Q: What is the target, and where is its site?

A: It is a GGDEF domain-containing protein from Sciscionella sp. SE31. The site is an exposed strand and the helical surface beside it. All structures and outcomes here are model predictions, not experimental findings.

Q: The target sequence is: HRSVLVKELEEKAIRDQKTGLLNATAWNEYANQELARAERHGTSFGLLMVDLDFFKRTNDTYGHLAGDNVLIAVAEVLRNETRRYDSAGRFGGEEFAVLLPESNRNEVALVAERIRLRISQLTVETDSEQGHVRIEDLTASLGVAIYPGQGRTIDTLLQTADAALYSAKRNGRNQVVGVALPAIGEAGQDEDKRAS

The starting minibinder, our first template, is: MSELEKAKKELRELAKNGEVTEEILKEYSEKLAGLYNKNGDDVEIEDQKKLPGGPWIITFRNKSDNRIFVLVLTASR

Modelled complex:
């Protein structure tokens, strides 16, 4: 049916074929829509850049098939840690982006840290060119930018988050930069409020 | 080989042969969760599905320490 074919082509145009997350173009479109909405309503949002630490080493050790399946598992972590109106996309290679509408600095910090922690707690069991493998000790570095305080365009927010991500990698990786974690006690309460 | 590892191997072989269905994935997800818990873990099934790109996925979460186990099951063909 013509309607079904159009929907299938639209999904291929907006999705990363490996992970099923938004591709970079679609993610940017949703981010610009949120920017316009946030400006109109006076709300804030968070933007996360996520990069897997030492992903080349993963590919070198286990092969590209296993590396692809690690990307898929990371995408599942992002999907499970985001809400219905949040957006997660893959920009290419081992880089991902997450948009958190209607979120203040503390809420964004908690989500970013939860993503980091969940990736560090991830075990991926998959086939590889060398047989079945079990991949552990994965980590990610994250850079954060908050609208409007850290930029007023998507391009500027991405540049801010990318600079924070670079700093995370220089500071030893496996960390979130660009936002401070909330005080003790607030983290537990905020997690309950953001539970999906 | 433990019951848990044997069940994982069985599911991997089904996946390699393109024989996994939603019903089979659900059956093995429940079986594997039961075997994890029989072995002293506290696991729940967080997700089970086929991705648009082709692989089948089971995600388990250990409730006691929040570790996440993802089984990625791909066909050989």
């Amino acid at each position: 049916h013509r309607s079904v074919l159009v929907k299938e082509l639209e999904e291929k145009a907006i999705r990363d074929q490996k992970t099923g997350l938004l591709n970079a173009t679609a993610w940017n479109e949703y981010a610009n829509q949120e920017l316009a909405r946030a400006e109109r309503h006076g709300t804030s949002f968070g933007l996360l850049m996520v990069d897997l630490d030492f992903f080349k080493r993963t590919n070198d050790t286990y092969g590209h098939l296993a590396g692809d399946n690690v990307l898929i598992a990371v995408a599942e972590v992002l999907r499970n840690e985001t809400r219905r109106y949040d957006s997660a996309g893959r920009f290419g290679g081992e880089e991902f982006a997450v948009l958190l509408p209607e979120s203040n600095r503390n809420e964004v910090a908690l989500v970013a840290e939860r993503i980091r922690l969940r990736i560090s707690q991830l075990t991926v069991e998959t086939d590889s060119e060398q047989g079945h493998v079990r991949i552990e000790d994965l980590t990610a570095s994250l850079g954060v930018a908050i609208y409007p305080g850290q930029g007023r365009t998507i391009d500027t927010l991405l540049q801010t988050a990318d600079a924070a991500l670079y700093s995370a990698k220089r500071n030893g990786r496996n960390q979130v930069v660009g936002v401070a974690l909330p005080a003790i006690g607030e983290a537990g309460q905020d997690e309950d409020k953001r539970a999906s | 080989m433990s019951e848990l590892e044997k069940a994982k191997k069985e599911l991997r072989e089904l996946a390699k042969n393109g024989e996994v269905t939603e019903e089979i994935l659900k059956e093995y997800s429940e079986k594997l969760a039961g075997l994890y818990n029989k072995n002293g873990d506290d696991v729940e099934i967080e997700d089970q599905k086929k991705l648009p790109g082709g692989p089948w996925i089971i995600t388990f979460r250990n409730k006691s320490d929040n570790r996440i186990f993802v089984l990625v099951l791909t066909a050989s063909r």

How do they meet?

A: The binder's third strand pairs with the backbone of target Q121, T123 and E125. Its other strands cover the neighbouring helix around target I72 and E76, while its first helix reaches target E125 and H132.

Q: What does K8P/D47G do to the binder?

A: It is predicted to weaken binding. In the first helix, P8 loses the lysine's salt bridge to target E125, and proline may distort the helix. On the first strand, G47 removes a negative charge near target E76, but any benefit appears outweighed. The template stays.

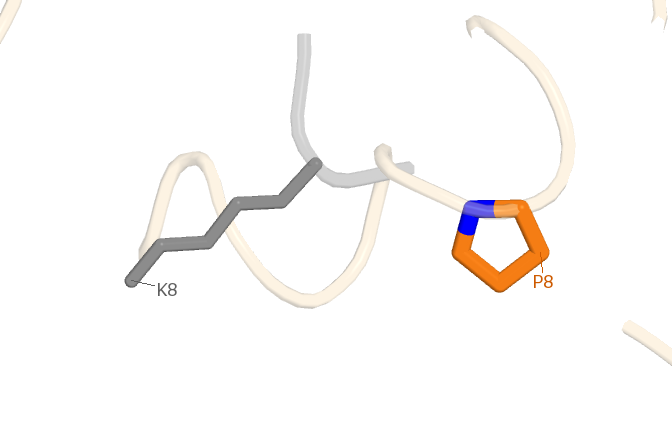
K8P, with the old binder laid onto the new pose and no target residue near enough to draw; close-ups show old side chains gray, new ones orange and target residues blue. The close-ups each come from a single predicted structure, whose polar contacts are dashed; the text goes by what most predictions agree on, which may be fewer bonds.

Q: And L51R, on the first strand?

A: Predicted binding is reduced, so leucine stays. It packs against target I72, whereas arginine only grazes the target loop from D16 to G20. A long, charged side chain seems poorly suited here.

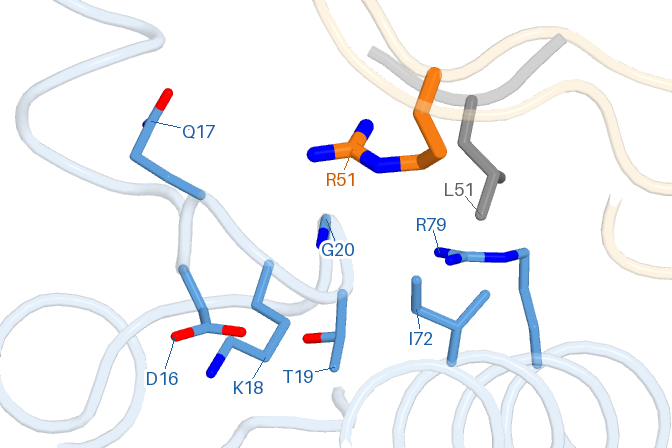
L51R with target D16 to G20, I72 and R79.

Q: What about R12T/V70Y?

A: The predicted effect is strongly negative, and the variant is dropped. In the template, R12 rests on target H132, and V70, on the pairing strand, sits against target A73 and L122. Tyrosine may be too large there, but the variant has no reliable pose to confirm that.

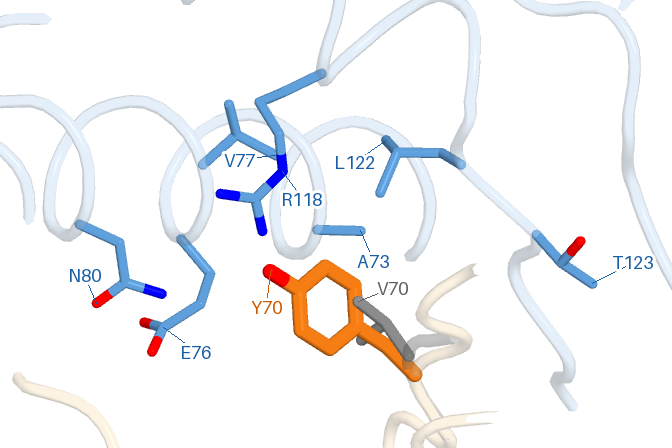
V70Y with target A73, E76 and L122.

Q: How does D47G/G53R/V72G fare?

A: It is expected to be a much weaker binder and is discarded. Its placement is uncertain. Glycine removes the valine that packs against target N69 and may loosen two strands, while arginine adds bulk to a loop near target Q17. Any of these could matter.

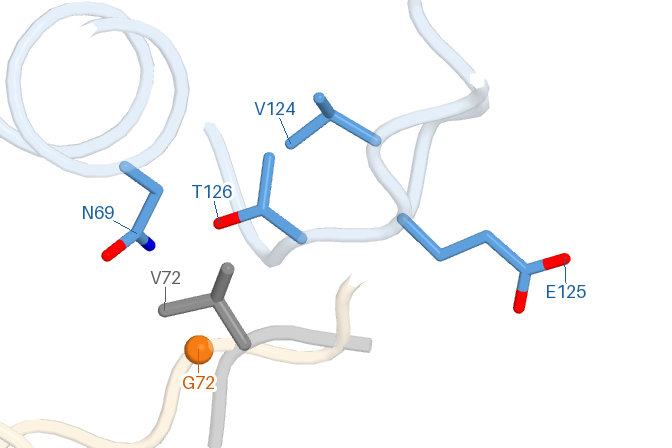
V72G with target N69, V124 and E125.

Q: What happens with N66G, at the start of the third strand?

A: Predicted binding is improved, and this becomes the template. Asparagine only brushes target R118 and Q121, and glycine just brushes Q121. The contacts don't explain the gain, though glycine may ease the turn into the strand.

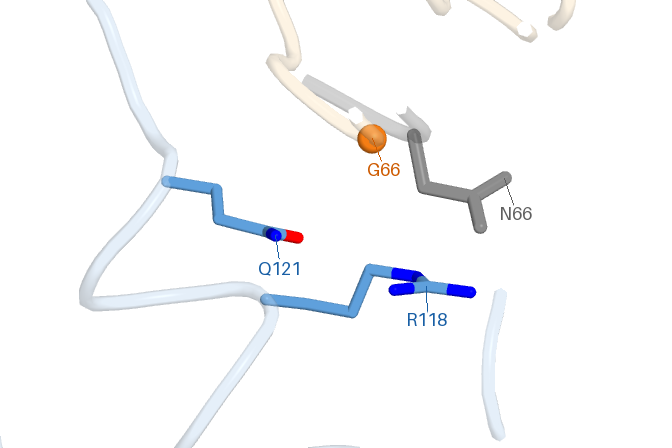
N66G with target R118 and Q121.

Q: And L51A?

A: Predicted binding is essentially unchanged, and leucine is retained. Alanine gives up most of the packing on target I72, while binder P52 settles against target G20. The leucine contact thus looks dispensable, suggesting that arginine's problem is its bulk or charge.

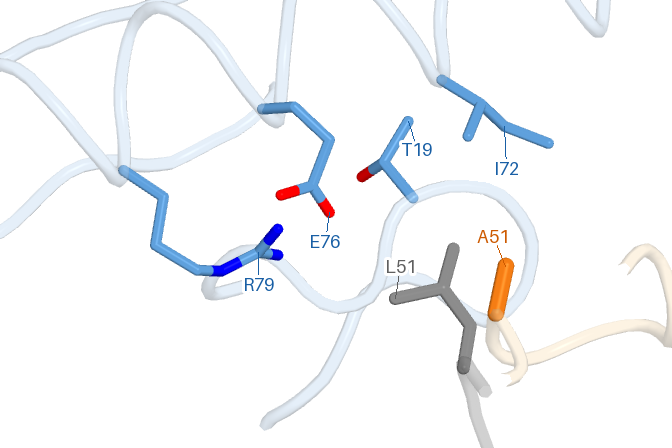
L51A with target T19 and I72.

Q: What does E46Q/V72I do?

A: It is predicted to strengthen binding, and both changes are kept. Binder I72 preserves the backbone pairing with target E125 and the packing on target N69, and also reaches target I72. Q46 sheds a charge but loses the glutamate's hydrogen bond to target N80. Fuller hydrophobic packing is a plausible cause, though neither change is tested alone.

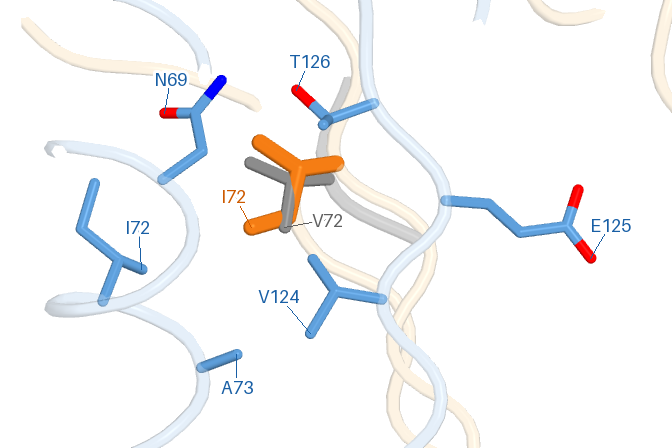
V72I with target N69, I72 and E125.

Q: And I57M, on the second strand?

A: The predicted effect is negative, so isoleucine remains. Methionine lies against target E76 instead of target I72, which binder P55 also stops touching. The branched side chain probably covers that hydrophobic spot better.

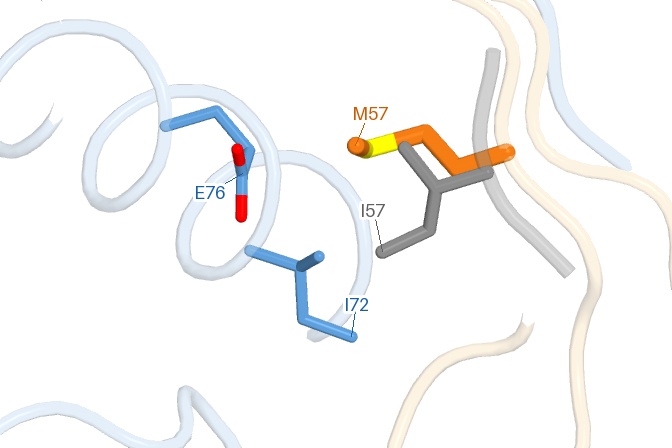
I57M with target I72 and E76.

Q: How about D47S/R67S/I72Q?

A: This variant is expected to be a weaker binder and is set aside. S47 hydrogen-bonds to target E76, and S67 touches target Q121 as arginine does. Q72 gains hydrogen bonds to target N69 and T126 but leaves target I72. The new polar contacts may not repay the lost hydrophobic packing.

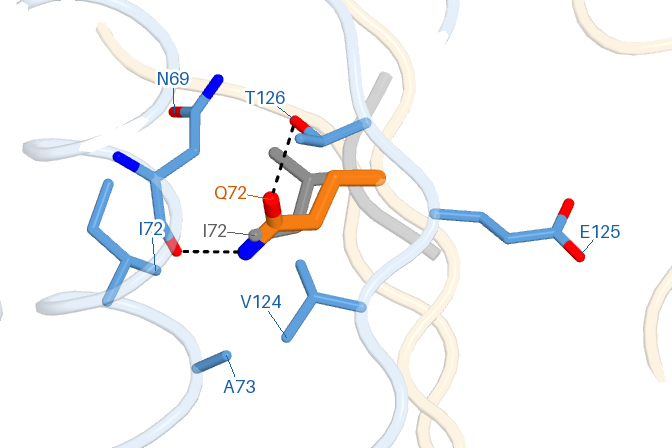
I72Q with target N69, I72 and T126.

Q: What comes of L51F/R67I?

A: Predicted binding is sharply reduced, and the template stands. Phenylalanine keeps the contact with target I72 and adds target T19, while I67 still lies against target Q121. These contacts don't account for so large a loss, and either change could be responsible.

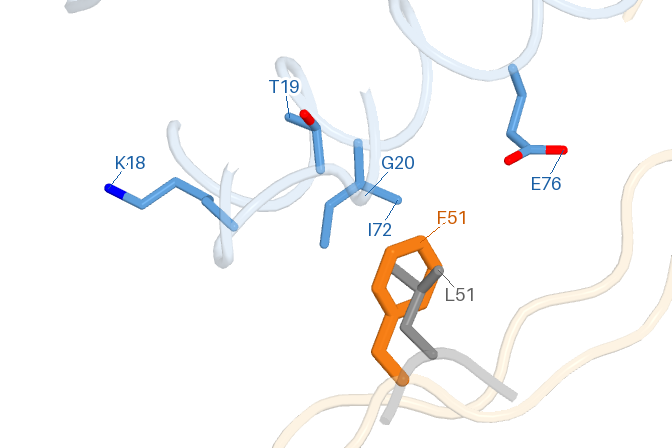
L51F with target T19 and I72.

Q: And K16R/R67K/F69Y?

A: The predicted effect is positive, and all three enter the template. In the first helix, R16 forms a salt bridge with target D127, which lysine scarcely reaches, and binder R12 gains a hydrogen bond to target H132. K67 and Y69 only skim the target's strand. The helix contacts are the likeliest explanation, but their contribution isn't isolated.

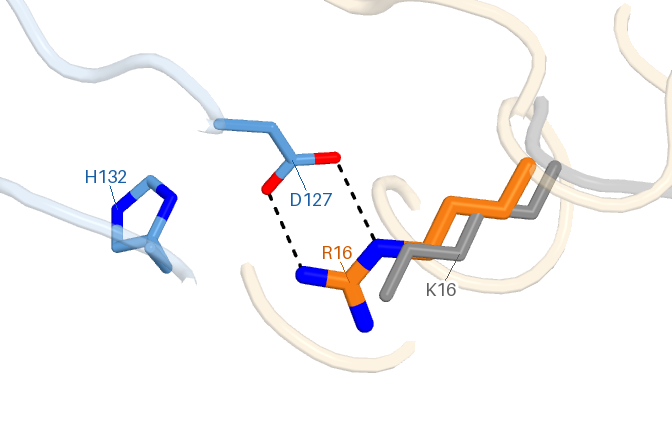
K16R with target D127 and H132.

Q: What does R12W/D65E/Y69F do?

A: It is predicted to weaken binding and is not kept. Tryptophan lies against target E125 and H132 but loses arginine's hydrogen bond to H132, and binder E5 loses its salt bridge to target R134. E65 preserves a backbone hydrogen bond to target Q121, and F69 packs on target T123. Polar pairing may matter more here than added bulk.

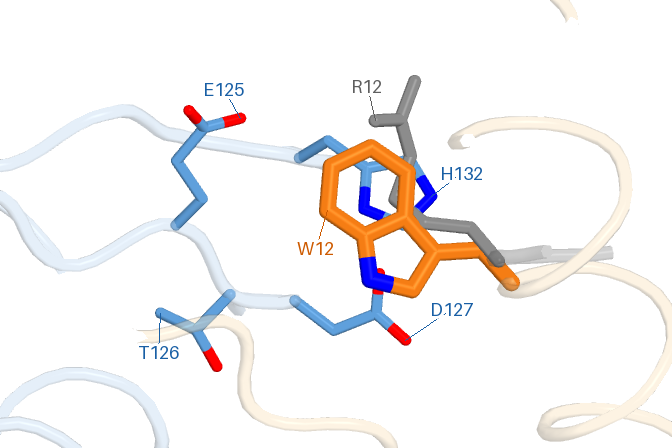
R12W with target E125 and H132.

Q: How does K8E/K67R/L71I fare?

A: Predicted binding is greatly reduced, so the template holds. E8 replaces a salt bridge to target E125 with a pair of like charges, and the binder helix also loses its bonds to target H132 and R134. R67 and I71 make much the same contacts as before, making the charge reversal the main suspect.

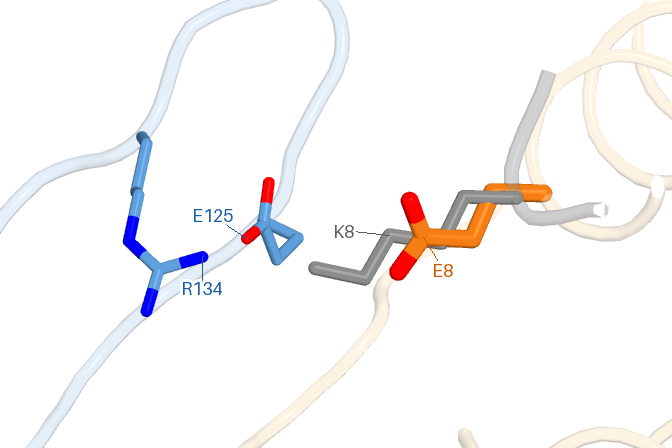
K8E with target E125 and R134.

Q: And S29A/S76P?

A: Predicted binding stays about level, and neither change is adopted. Position 29 is in the binder's second helix and 76 is in its tail. Neither touches the target consistently, before or after.

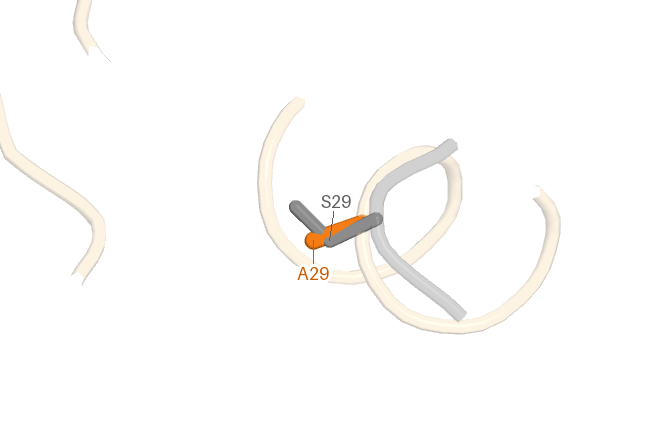
S29A, with no target residue near enough to draw.

Q: What about D47S/K49R?

A: This is expected to be a stronger binder and becomes the template. Serine replaces an aspartate near target E76 with a hydrogen bond to it. R49 keeps lysine's salt bridge to E76 and adds packing against target E76 and R79, despite sharing the latter's charge. D47S also appears in a weaker variant, so it doesn't guarantee a gain.

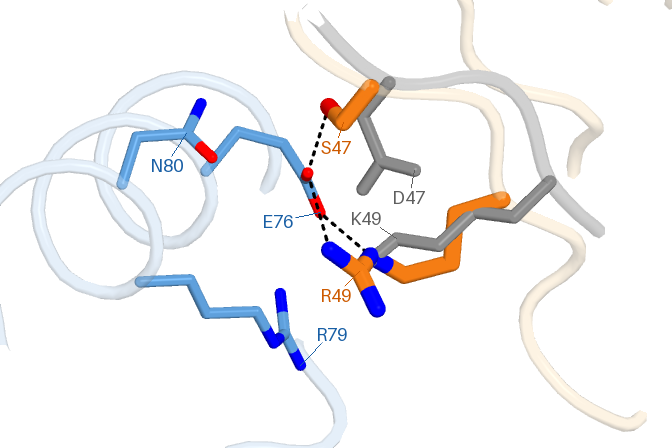
K49R and D47S with target E76, R79 and N80.

Q: Which design is best overall?

A: The one carrying K16R/E46Q/D47S/K49R/N66G/R67K/F69Y/V72I. It is expected to be a much stronger binder than the starting design, and its interface is predicted with confidence.

Its sequence is: MSELEKAKKELRELARNGEVTEEILKEYSEKLAGLYNKNGDDVEIQSQRKLPGGPWIITFRNKSDGKIYVLILTASR

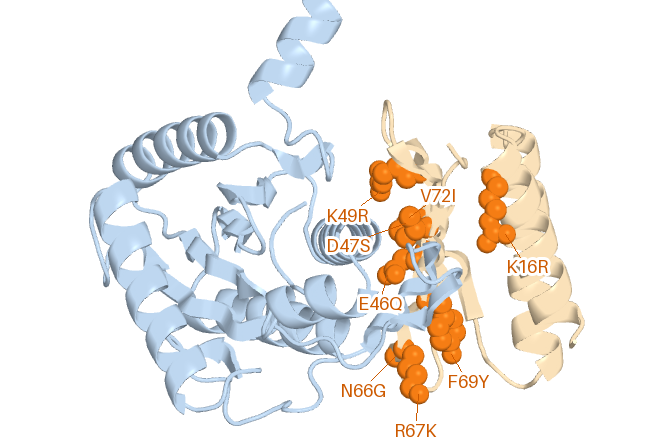
The final complex, with the target pale blue, the binder pale orange and side chains that differ from the start as orange spheres.

Q: What does this target want from a binder?

A: The predictions favor a strand paired with target Q121, T123 and E125, carrying aliphatic side chains at binder positions 68, 70 and 72. Isoleucines at binder 57 and 72 cover target I72. Around that core, they favor complementary polar groups: binder K8 for target E125, R12 for target H132, R16 for target D127, and S47 and R49 for target E76. Glycine suits binder 66, and leucine or alanine suits 51.

They disfavor arginine at binder 51 and methionine at 57. With less certainty, since other changes accompany them, they also argue against proline or glutamate at 8, threonine or tryptophan at 12, aromatic rings at 51 or 70, and glycine or glutamine at 72.